Q: The target is a DUF6508 domain-containing protein from Neobacillus, possibly a single domain of it: MNYKKQIDYIPYFANDKTEFCKWISGYPNYDDRLGDFINSIYETDLLKKDYLDDINGKITDKDIIKAIPTSNFELLKSILTYYVRQERFCDGIWAMAAKEKVFLKILYRLREIVGQ

The starting binder is a nanobody, numbered sequentially along its chain: QVQLQESGGGSVQAGGSLRLSCVASGSIPSVLDFDWYRQAPGKQRELVAGITIRGIIEYGDFVKGRFTISRDNAKNTVYLQMDSLKPEDTAVYYCAAMVYTESRKLSNYWGHGTQVTVSS

Modelled complex:
């Protein structure tokens, strides 16, 4: 599969000066390019069914993030799916994932796995 | 600018079936996720089922194979087929949608809810 469209977001997520989100009246107003990135994920086969089975149990956010650099493709898809779809239940997950370089780490690992 | 309208609720006896529908309308949206939630009086809102634009489905644990979610992307419509209904399924059912709009904004929208009542 071709993930170039997603991997090309690496410079966007690496830019420390990017304002990914403005909070307006307690709701996130996301940068347009972040929204474009999220939409682009839904166009791929990277979203995984039953992703919580791989993430739940004993893994905290710190444990999930720490696992990214060495994850295999299936675990990486579950981690990506978690951060993309959990926004439905909690405003601000995309902002945190962008600011804490979670999406960046995912894209670096994706490039390693598929860009060979 | 996006509106969600549920339909198909009503009263049914235990063991019966209902089919809920929800239509997203407005500026022609890309609906990334449709979800059904329910809320009974005095209880927290809980996920019933969700479906992505590519057809990845999830169900709440209580569904146990009794409900089936589906969507028609051409009509921006999601369905919930509810079979083997129990009195415990009595609740207001809400449609929710994560929409990627023409203005490149992602927003979550909610319908007004439709009552489902299951008599023993």
């Amino acid at each position: 599969m071709n993930y170039k469209k997603q991997i090309d977001y690496i410079p966007y997520f690496a830019n420390d000066k990017t304002e990914f989100c403005k909070w307006i009246s307690g709701y996130p107003n996301y940068d347009d390019r972040l929204g474009d990135f999220i939409n682009s994920i839904y166009e791929t086969d990277l979203l995984k069914k039953d992703y919580l089975d791989d993430i739940n149990g004993k893994i905290t956010d710190k444990d999930i993030i720490k696992a990214i650099p060495t994850s295999n493709f299936e675990l990486l898809k579950s981690i990506l799916t978690y951060y993309v779809r959990q926004e439905r239940f909690c405003d601000g997950i995309w902002a945190m994932a962008a600011k804490e370089k979670v999406f960046l780490k995912i894209l670096y690992r994706l490039r390693e796995i598929v860009g060979q | 600018q996006v509106q969600l309208q549920e339909s198909g609720g009503g009263s049914v006896q235990a063991g019966g079936s209902l089919r809920l529908s929800c239509v997203a309308s407005g500026s022609i949206p890309s609906v990334l996720d449709f979800d059904w939630y329910r809320q009974a009086p005095g209880k927290q809102r809980e996920l019933v089922a969700g479906i992505t634009i590519r057809g990845i489905i999830e169900y709440g644990d209580f569904v146990k194979g009794r409900f089936t979610i589906s969507r028609d992307n051409a009509k921006n419509t999601v369905y919930l087929q509810m079979d083997s209904l129990k009195p415990e399924d009595t609740a207001v059912y809400y449609c929710a949608a994560m929409v990627y709009t023409e203005s490149r904004k992602l927003s979550n929208y909610w319908g007004h809810g439709t009552q489902v009542t299951v008599s023993s």

A: All structures and binding changes here are computed predictions, not measurements.

Q: Would D33Q + D35V + S103H + R104F make the binder better?

A: Probably not; it looks far worse. In the starting design, binder D33, D35 and R104 form salt bridges with target R85, R88 and D36 respectively, while binder S103 only grazes target D32. The variant removes those charges and cannot be placed reliably on the target. Lost charge pairing is a plausible cause, though no single substitution can be blamed.

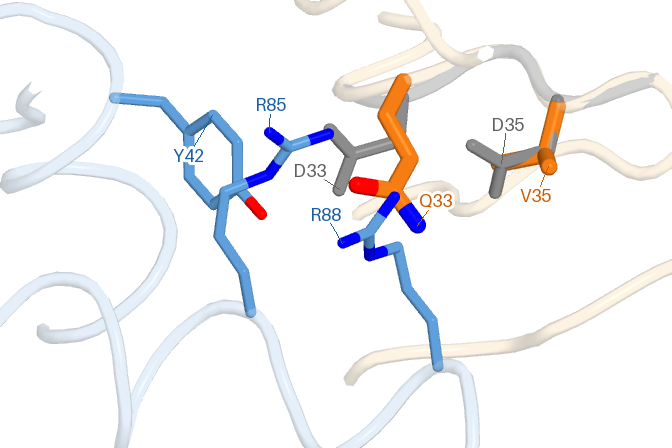
D33Q + D35V laid onto the earlier design's pose near target Y42, R85 and R88, with old side chains gray, new ones orange and target residues blue. Throughout, dashed lines are the polar contacts of just the one model drawn; some don't hold up in repeat predictions, and the text doesn't count them.

Q: If the running best, still the starting design, acquires D33F + M98K, which direction would binding move?

A: Far downward, most likely, with no dependable pose. Binder D33 in CDR1 hydrogen-bonds to target Y42, and M98 in CDR3 rests against target R88 and W94. Phenylalanine may crowd the first site, and lysine may bring an unwelcome positive charge beside R88.

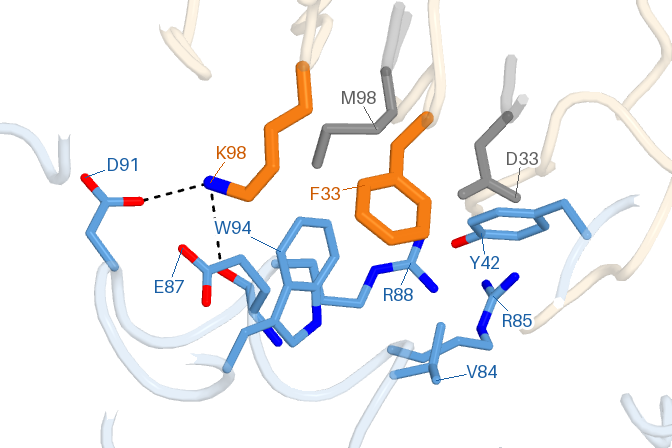
D33F + M98K with target Y42, R85, R88 and W94.

Q: What's the binding outcome of D33I + L106R?

A: A large predicted reduction, and the binding mode becomes uncertain. Binder L106 in CDR3 nestles against target G35, I38 and W94. That nonpolar patch offers little to a charged arginine, which may explain the drop, but D33I also gives up polar contacts.

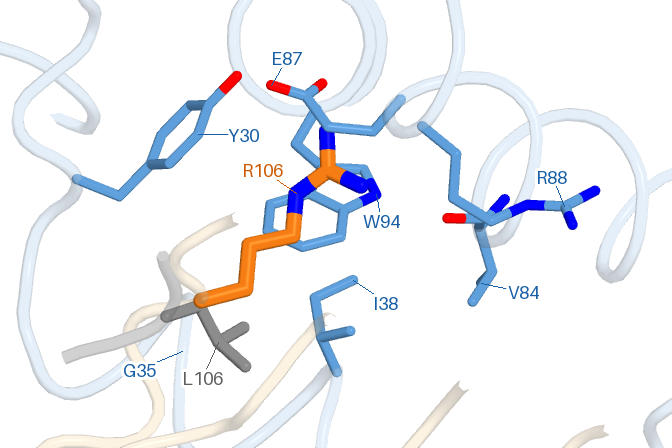
L106R laid onto the earlier design's pose near target G35, I38 and W94.

Q: Is the effect of D33V + I57T on affinity enhancing, neutral or detrimental?

A: Enhancing, by prediction, so this becomes the running best. Binder V33 still touches target Y42 but gives up aspartate's hydrogen bond, its R85 salt bridge and its R88 contact. Binder position 57 in CDR2 only brushes target K49, before and after. Elsewhere, binder M98 reaches target Y42 and binder I56 loses target L47. These contacts don't clearly explain the gain, and neither substitution can be credited alone.

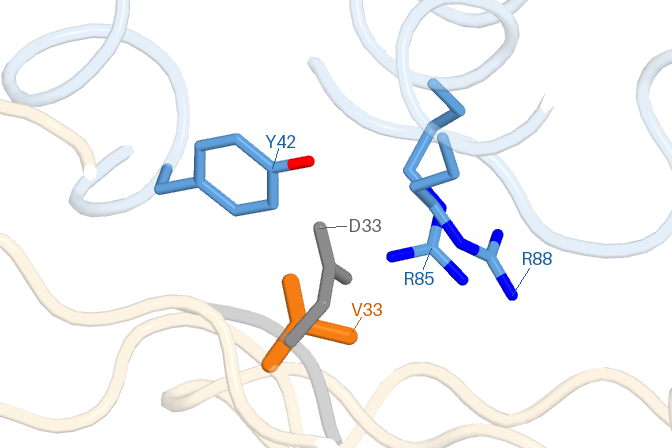
D33V with target Y42, R85 and R88.

Q: What happens to affinity when L32G + D35E + T52A + E58P is introduced?

A: Predicted affinity falls sharply, and no convincing complex emerges. Binder L32 and T52 both lean on target Y42, and shrinking them probably uncovers its ring. Proline at binder 58 cannot keep the salt bridges to target R85 and R88, while D35E retains its charge but changes its reach toward R88. Any of these could contribute.

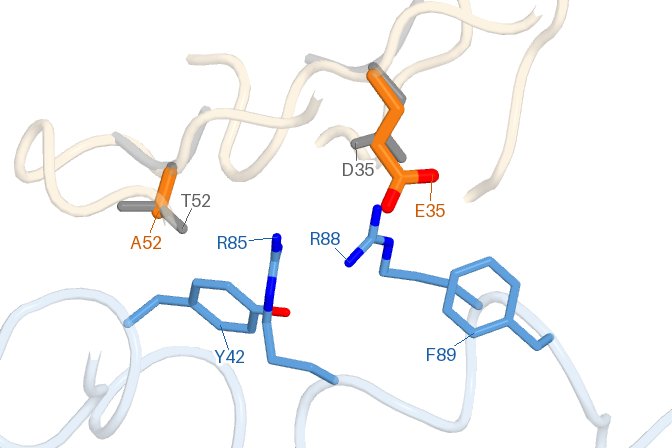
D35E + T52A laid onto the earlier design's pose near target Y42, R85, R88 and F89.

Q: Does the S30Y + D35N + R54Y + Y100N variant bind less or more avidly than the running best?

A: Much less avidly, the model suggests, without settling on a pose. Binder S30 has no lasting contact, but the others do: D35 pairs with target R88, R54 hydrogen-bonds to the backbone of target E43 and T44, and Y100 hydrogen-bonds to target D36. The replacements probably disrupt polar anchors across all three CDRs.

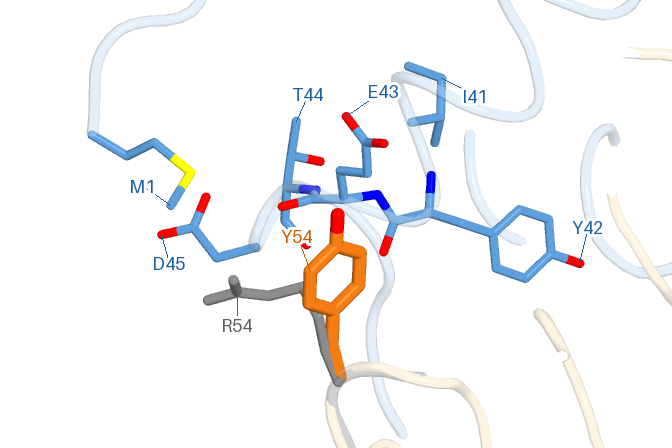
R54Y laid onto the earlier design's pose near target E43, T44 and D45.

Q: Would Y100L make the binder better?

A: Probably not; it looks far worse, and the pose becomes unreliable. Binder Y100 in CDR3 hydrogen-bonds to target D36 and lies against N39. Leucine has neither the hydroxyl nor the flat ring. As this is a lone substitution, the tyrosine evidently matters, probably because it combines polar bonding with a broad contact surface.

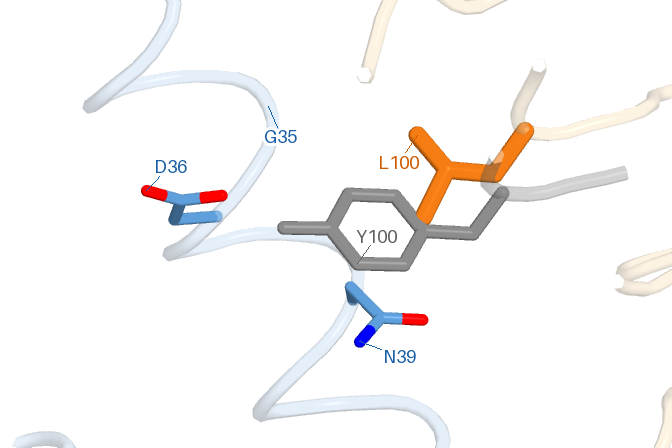
Y100L with target G35, D36 and N39.

Q: If the running best acquires I56L + V99I + Y100L + L106I, which way would binding move?

A: Steeply downward, most likely, with no trustworthy pose. Binder I56 touches target K49, V99 has no persistent contact, and L106 covers the patch at target W94. Their substitutions are conservative, and Y100L causes a similar predicted collapse alone, so this says little about the other three.

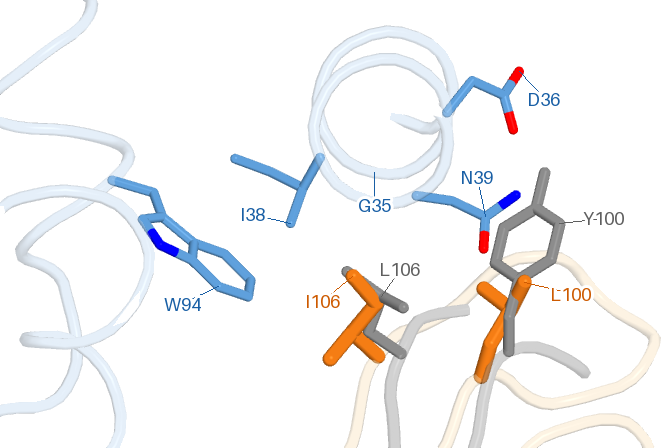
L106I + Y100L with target D36, I38, N39 and W94.

Q: What's the binding outcome of S30T + E58K?

A: A large computed reduction, leaving the placement in doubt. Binder E58 in CDR2 pairs with target R85 and R88, and lysine would put a positive charge against those arginines. Repulsion is the natural inference, although S30T is not cleared merely because binder S30 lacks a stable contact.

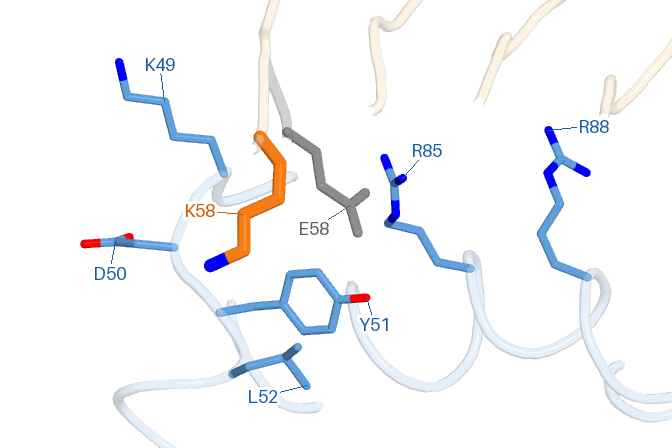
E58K with target K49, R85 and R88.

Q: How would you classify S30I for affinity: enhancing, neutral or detrimental?

A: Strongly detrimental, in the prediction. Neither serine nor isoleucine at binder 30 holds a contact with the target, so the contacts don't explain it. An effect on the shape of CDR1 is possible. The result also means that position 30 may have contributed to the drops with S30Y and S30T.

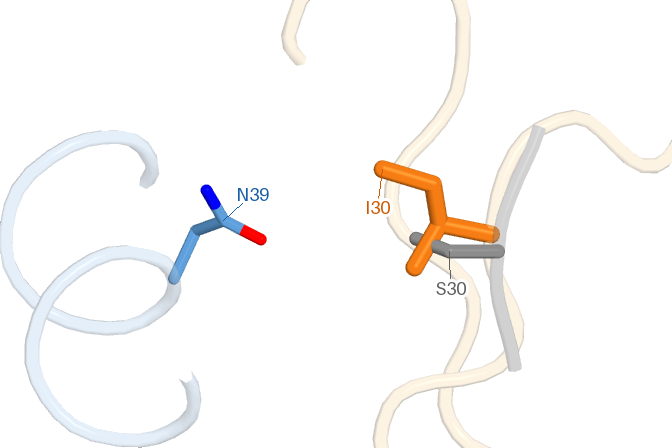
S30I with target N39.

Q: What happens to affinity when I53V is introduced?

A: Modelled affinity holds about steady, and the running best keeps I53. Both side chains at this CDR2 position touch target Y42, so isoleucine's extra carbon appears to add little.

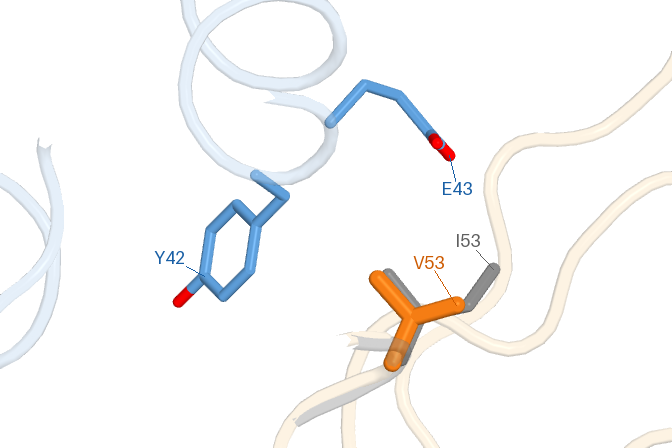
I53V with target Y42 and E43.

Q: Does the I56L variant bind less or more avidly than the running best?

A: More avidly, by prediction, and it becomes the running best. Binder I56 in CDR2 touches only target K49, whereas leucine extends along target L47, K48 and K49. Leucine is chemically suited to another leucine and the hydrocarbon stems of lysines. The gain belongs to this substitution, though the wider contact need not be its cause.

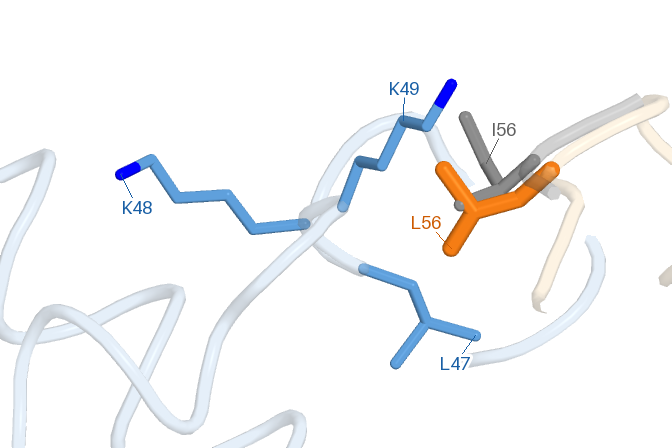
I56L with target L47, K48 and K49.

Q: Would P29R + V33D + L106I + S107R make the binder better?

A: Probably, yes, and all four carry forward. Binder D33 regains its hydrogen bond to target Y42, salt bridge with R85 and contact with R88. Binder I106 covers the same patch as leucine, position 29 still has no firm contact, and R107 newly skims target N29.

Elsewhere, binder T52 gains target R85, binder M98 trades target Y42 for E87 and R88, and binder framework L47 loses target F89. Credit cannot be divided, especially since removing D33 was also part of a predicted improvement.

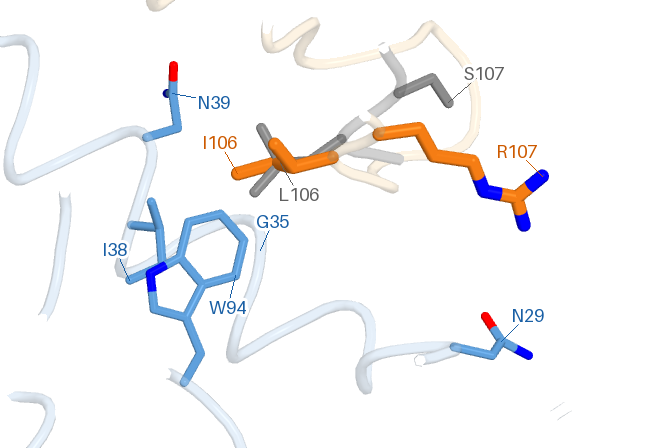
L106I + S107R with target N29, G35, I38 and W94.

Q: If the running best acquires L56T, which direction would binding move?

A: Probably nowhere; it stays about flat, and L56 is kept. Binder T56 retains target K49 but loses L47 and K48. Isoleucine also touched only K49, so breadth of contact alone cannot explain the results at this position.

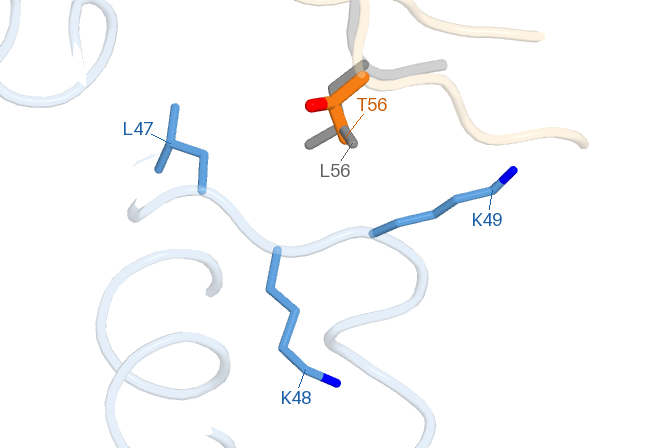
L56T with target L47, K48 and K49.

Q: What's the binding outcome of D33S?

A: No meaningful shift is predicted, so D33 stays. Binder S33 gives up target Y42 and R88 and replaces the R85 salt bridge with a hydrogen bond. A negative charge here seems dispensable, perhaps because binder D35 and E58 can still pair with the arginines.

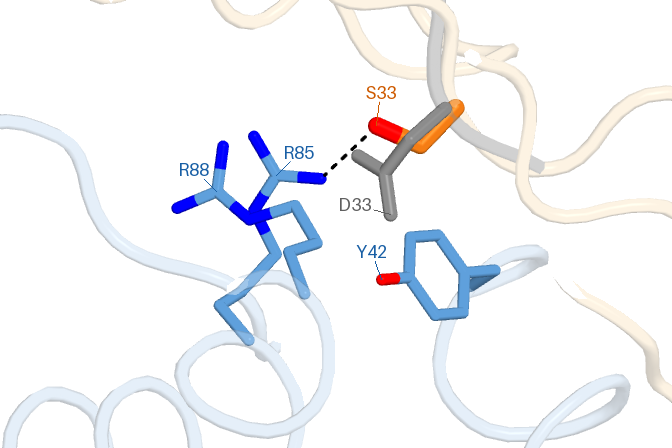
D33S with target Y42, R85 and R88.

Q: Is I51T + T57Y + M98E + R107N enhancing, neutral or detrimental for affinity?

A: Strongly detrimental, as modelled. Binder E98 keeps target W94 and hydrogen-bonds to Y42, but loses methionine's contacts with E87 and R88. Binder Y57 settles against target K49 while binder L56 loses it. Binder positions 51 and 107 shed faint contacts with target R85 and N29, and binder S30 gains a hydrogen bond to target N39. Placing a charge near target E87 and W94 may cost more than the new bonds return, but M98E is not tested alone.

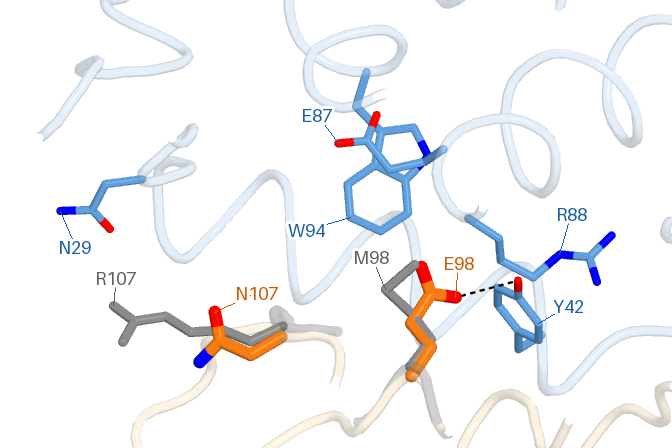
M98E + R107N with target N29, Y42, E87, R88 and W94.

Q: What happens to affinity when D35Y + Y100G + R104S + I106D is introduced?

A: Computed affinity falls steeply, and no credible pose remains. The binder loses D35, which pairs with target R88, along with Y100, which bonds to target D36, and R104, which pairs with target D32 and D36. Aspartate at binder 106 would also face the nonpolar patch at target I38 and W94. Several of these probably hurt.

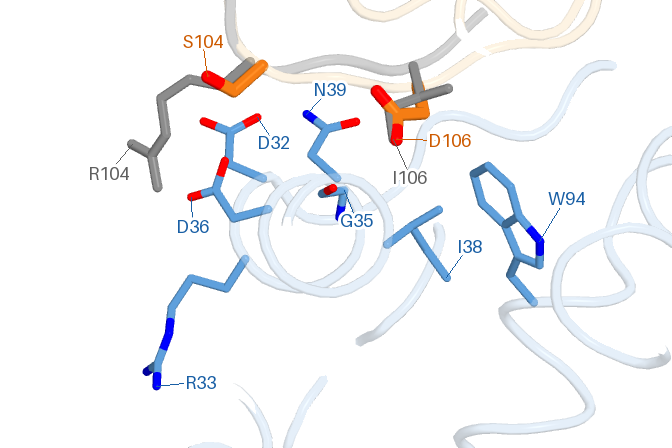
I106D + R104S with target D32, D36, I38 and W94.

Q: Which design is best overall?

A: The one reached at the P29R + V33D + L106I + S107R step. Relative to the start it carries P29R + I56L + I57T + L106I + S107R, and it is predicted to bind far better, with a confidently modelled interface: QVQLQESGGGSVQAGGSLRLSCVASGSIRSVLDFDWYRQAPGKQRELVAGITIRGLTEYGDFVKGRFTISRDNAKNTVYLQMDSLKPEDTAVYYCAAMVYTESRKIRNYWGHGTQVTVSS

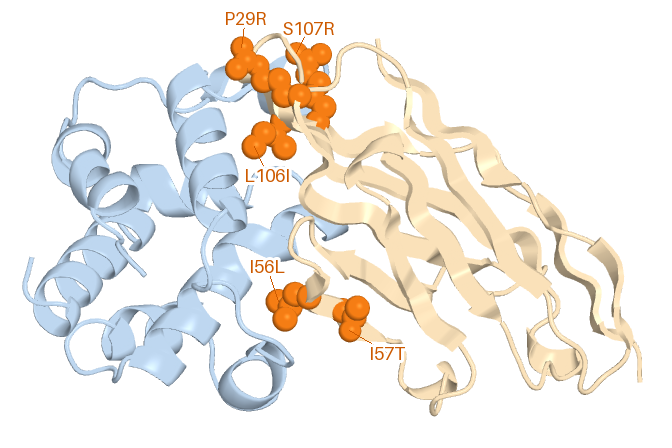
The whole final complex, with the target pale blue, the binder pale orange and side chains that differ from the start as orange spheres.

Q: What does this target want from a binder?

A: The predictions favor matching its two charged regions. Target R85 and R88 take acidic side chains at binder 35 and 58, while target D32 and D36 take basic ones from binder R104 and K105. Binder Y100, facing target D36 and N39, has the clearest support from a single substitution.

They also favor nonpolar cover: methionine at binder 98 and leucine or isoleucine at 106 around target W94, with binder L32, T52 and isoleucine or valine at 53 around target Y42. Binder R54 holds the backbone of target E43 and T44, and framework Y37 meets target F89. At binder 56, leucine is favored over isoleucine, with threonine about level with leucine. Binder 33 accommodates aspartate, serine or, in one combination, valine.

The predictions argue against leucine at binder 100 and isoleucine at 30, even though the latter makes no lasting contact. On weaker evidence from combined substitutions, they also discourage charges at 98 or 106 and removing or reversing those at 35, 58 and 104.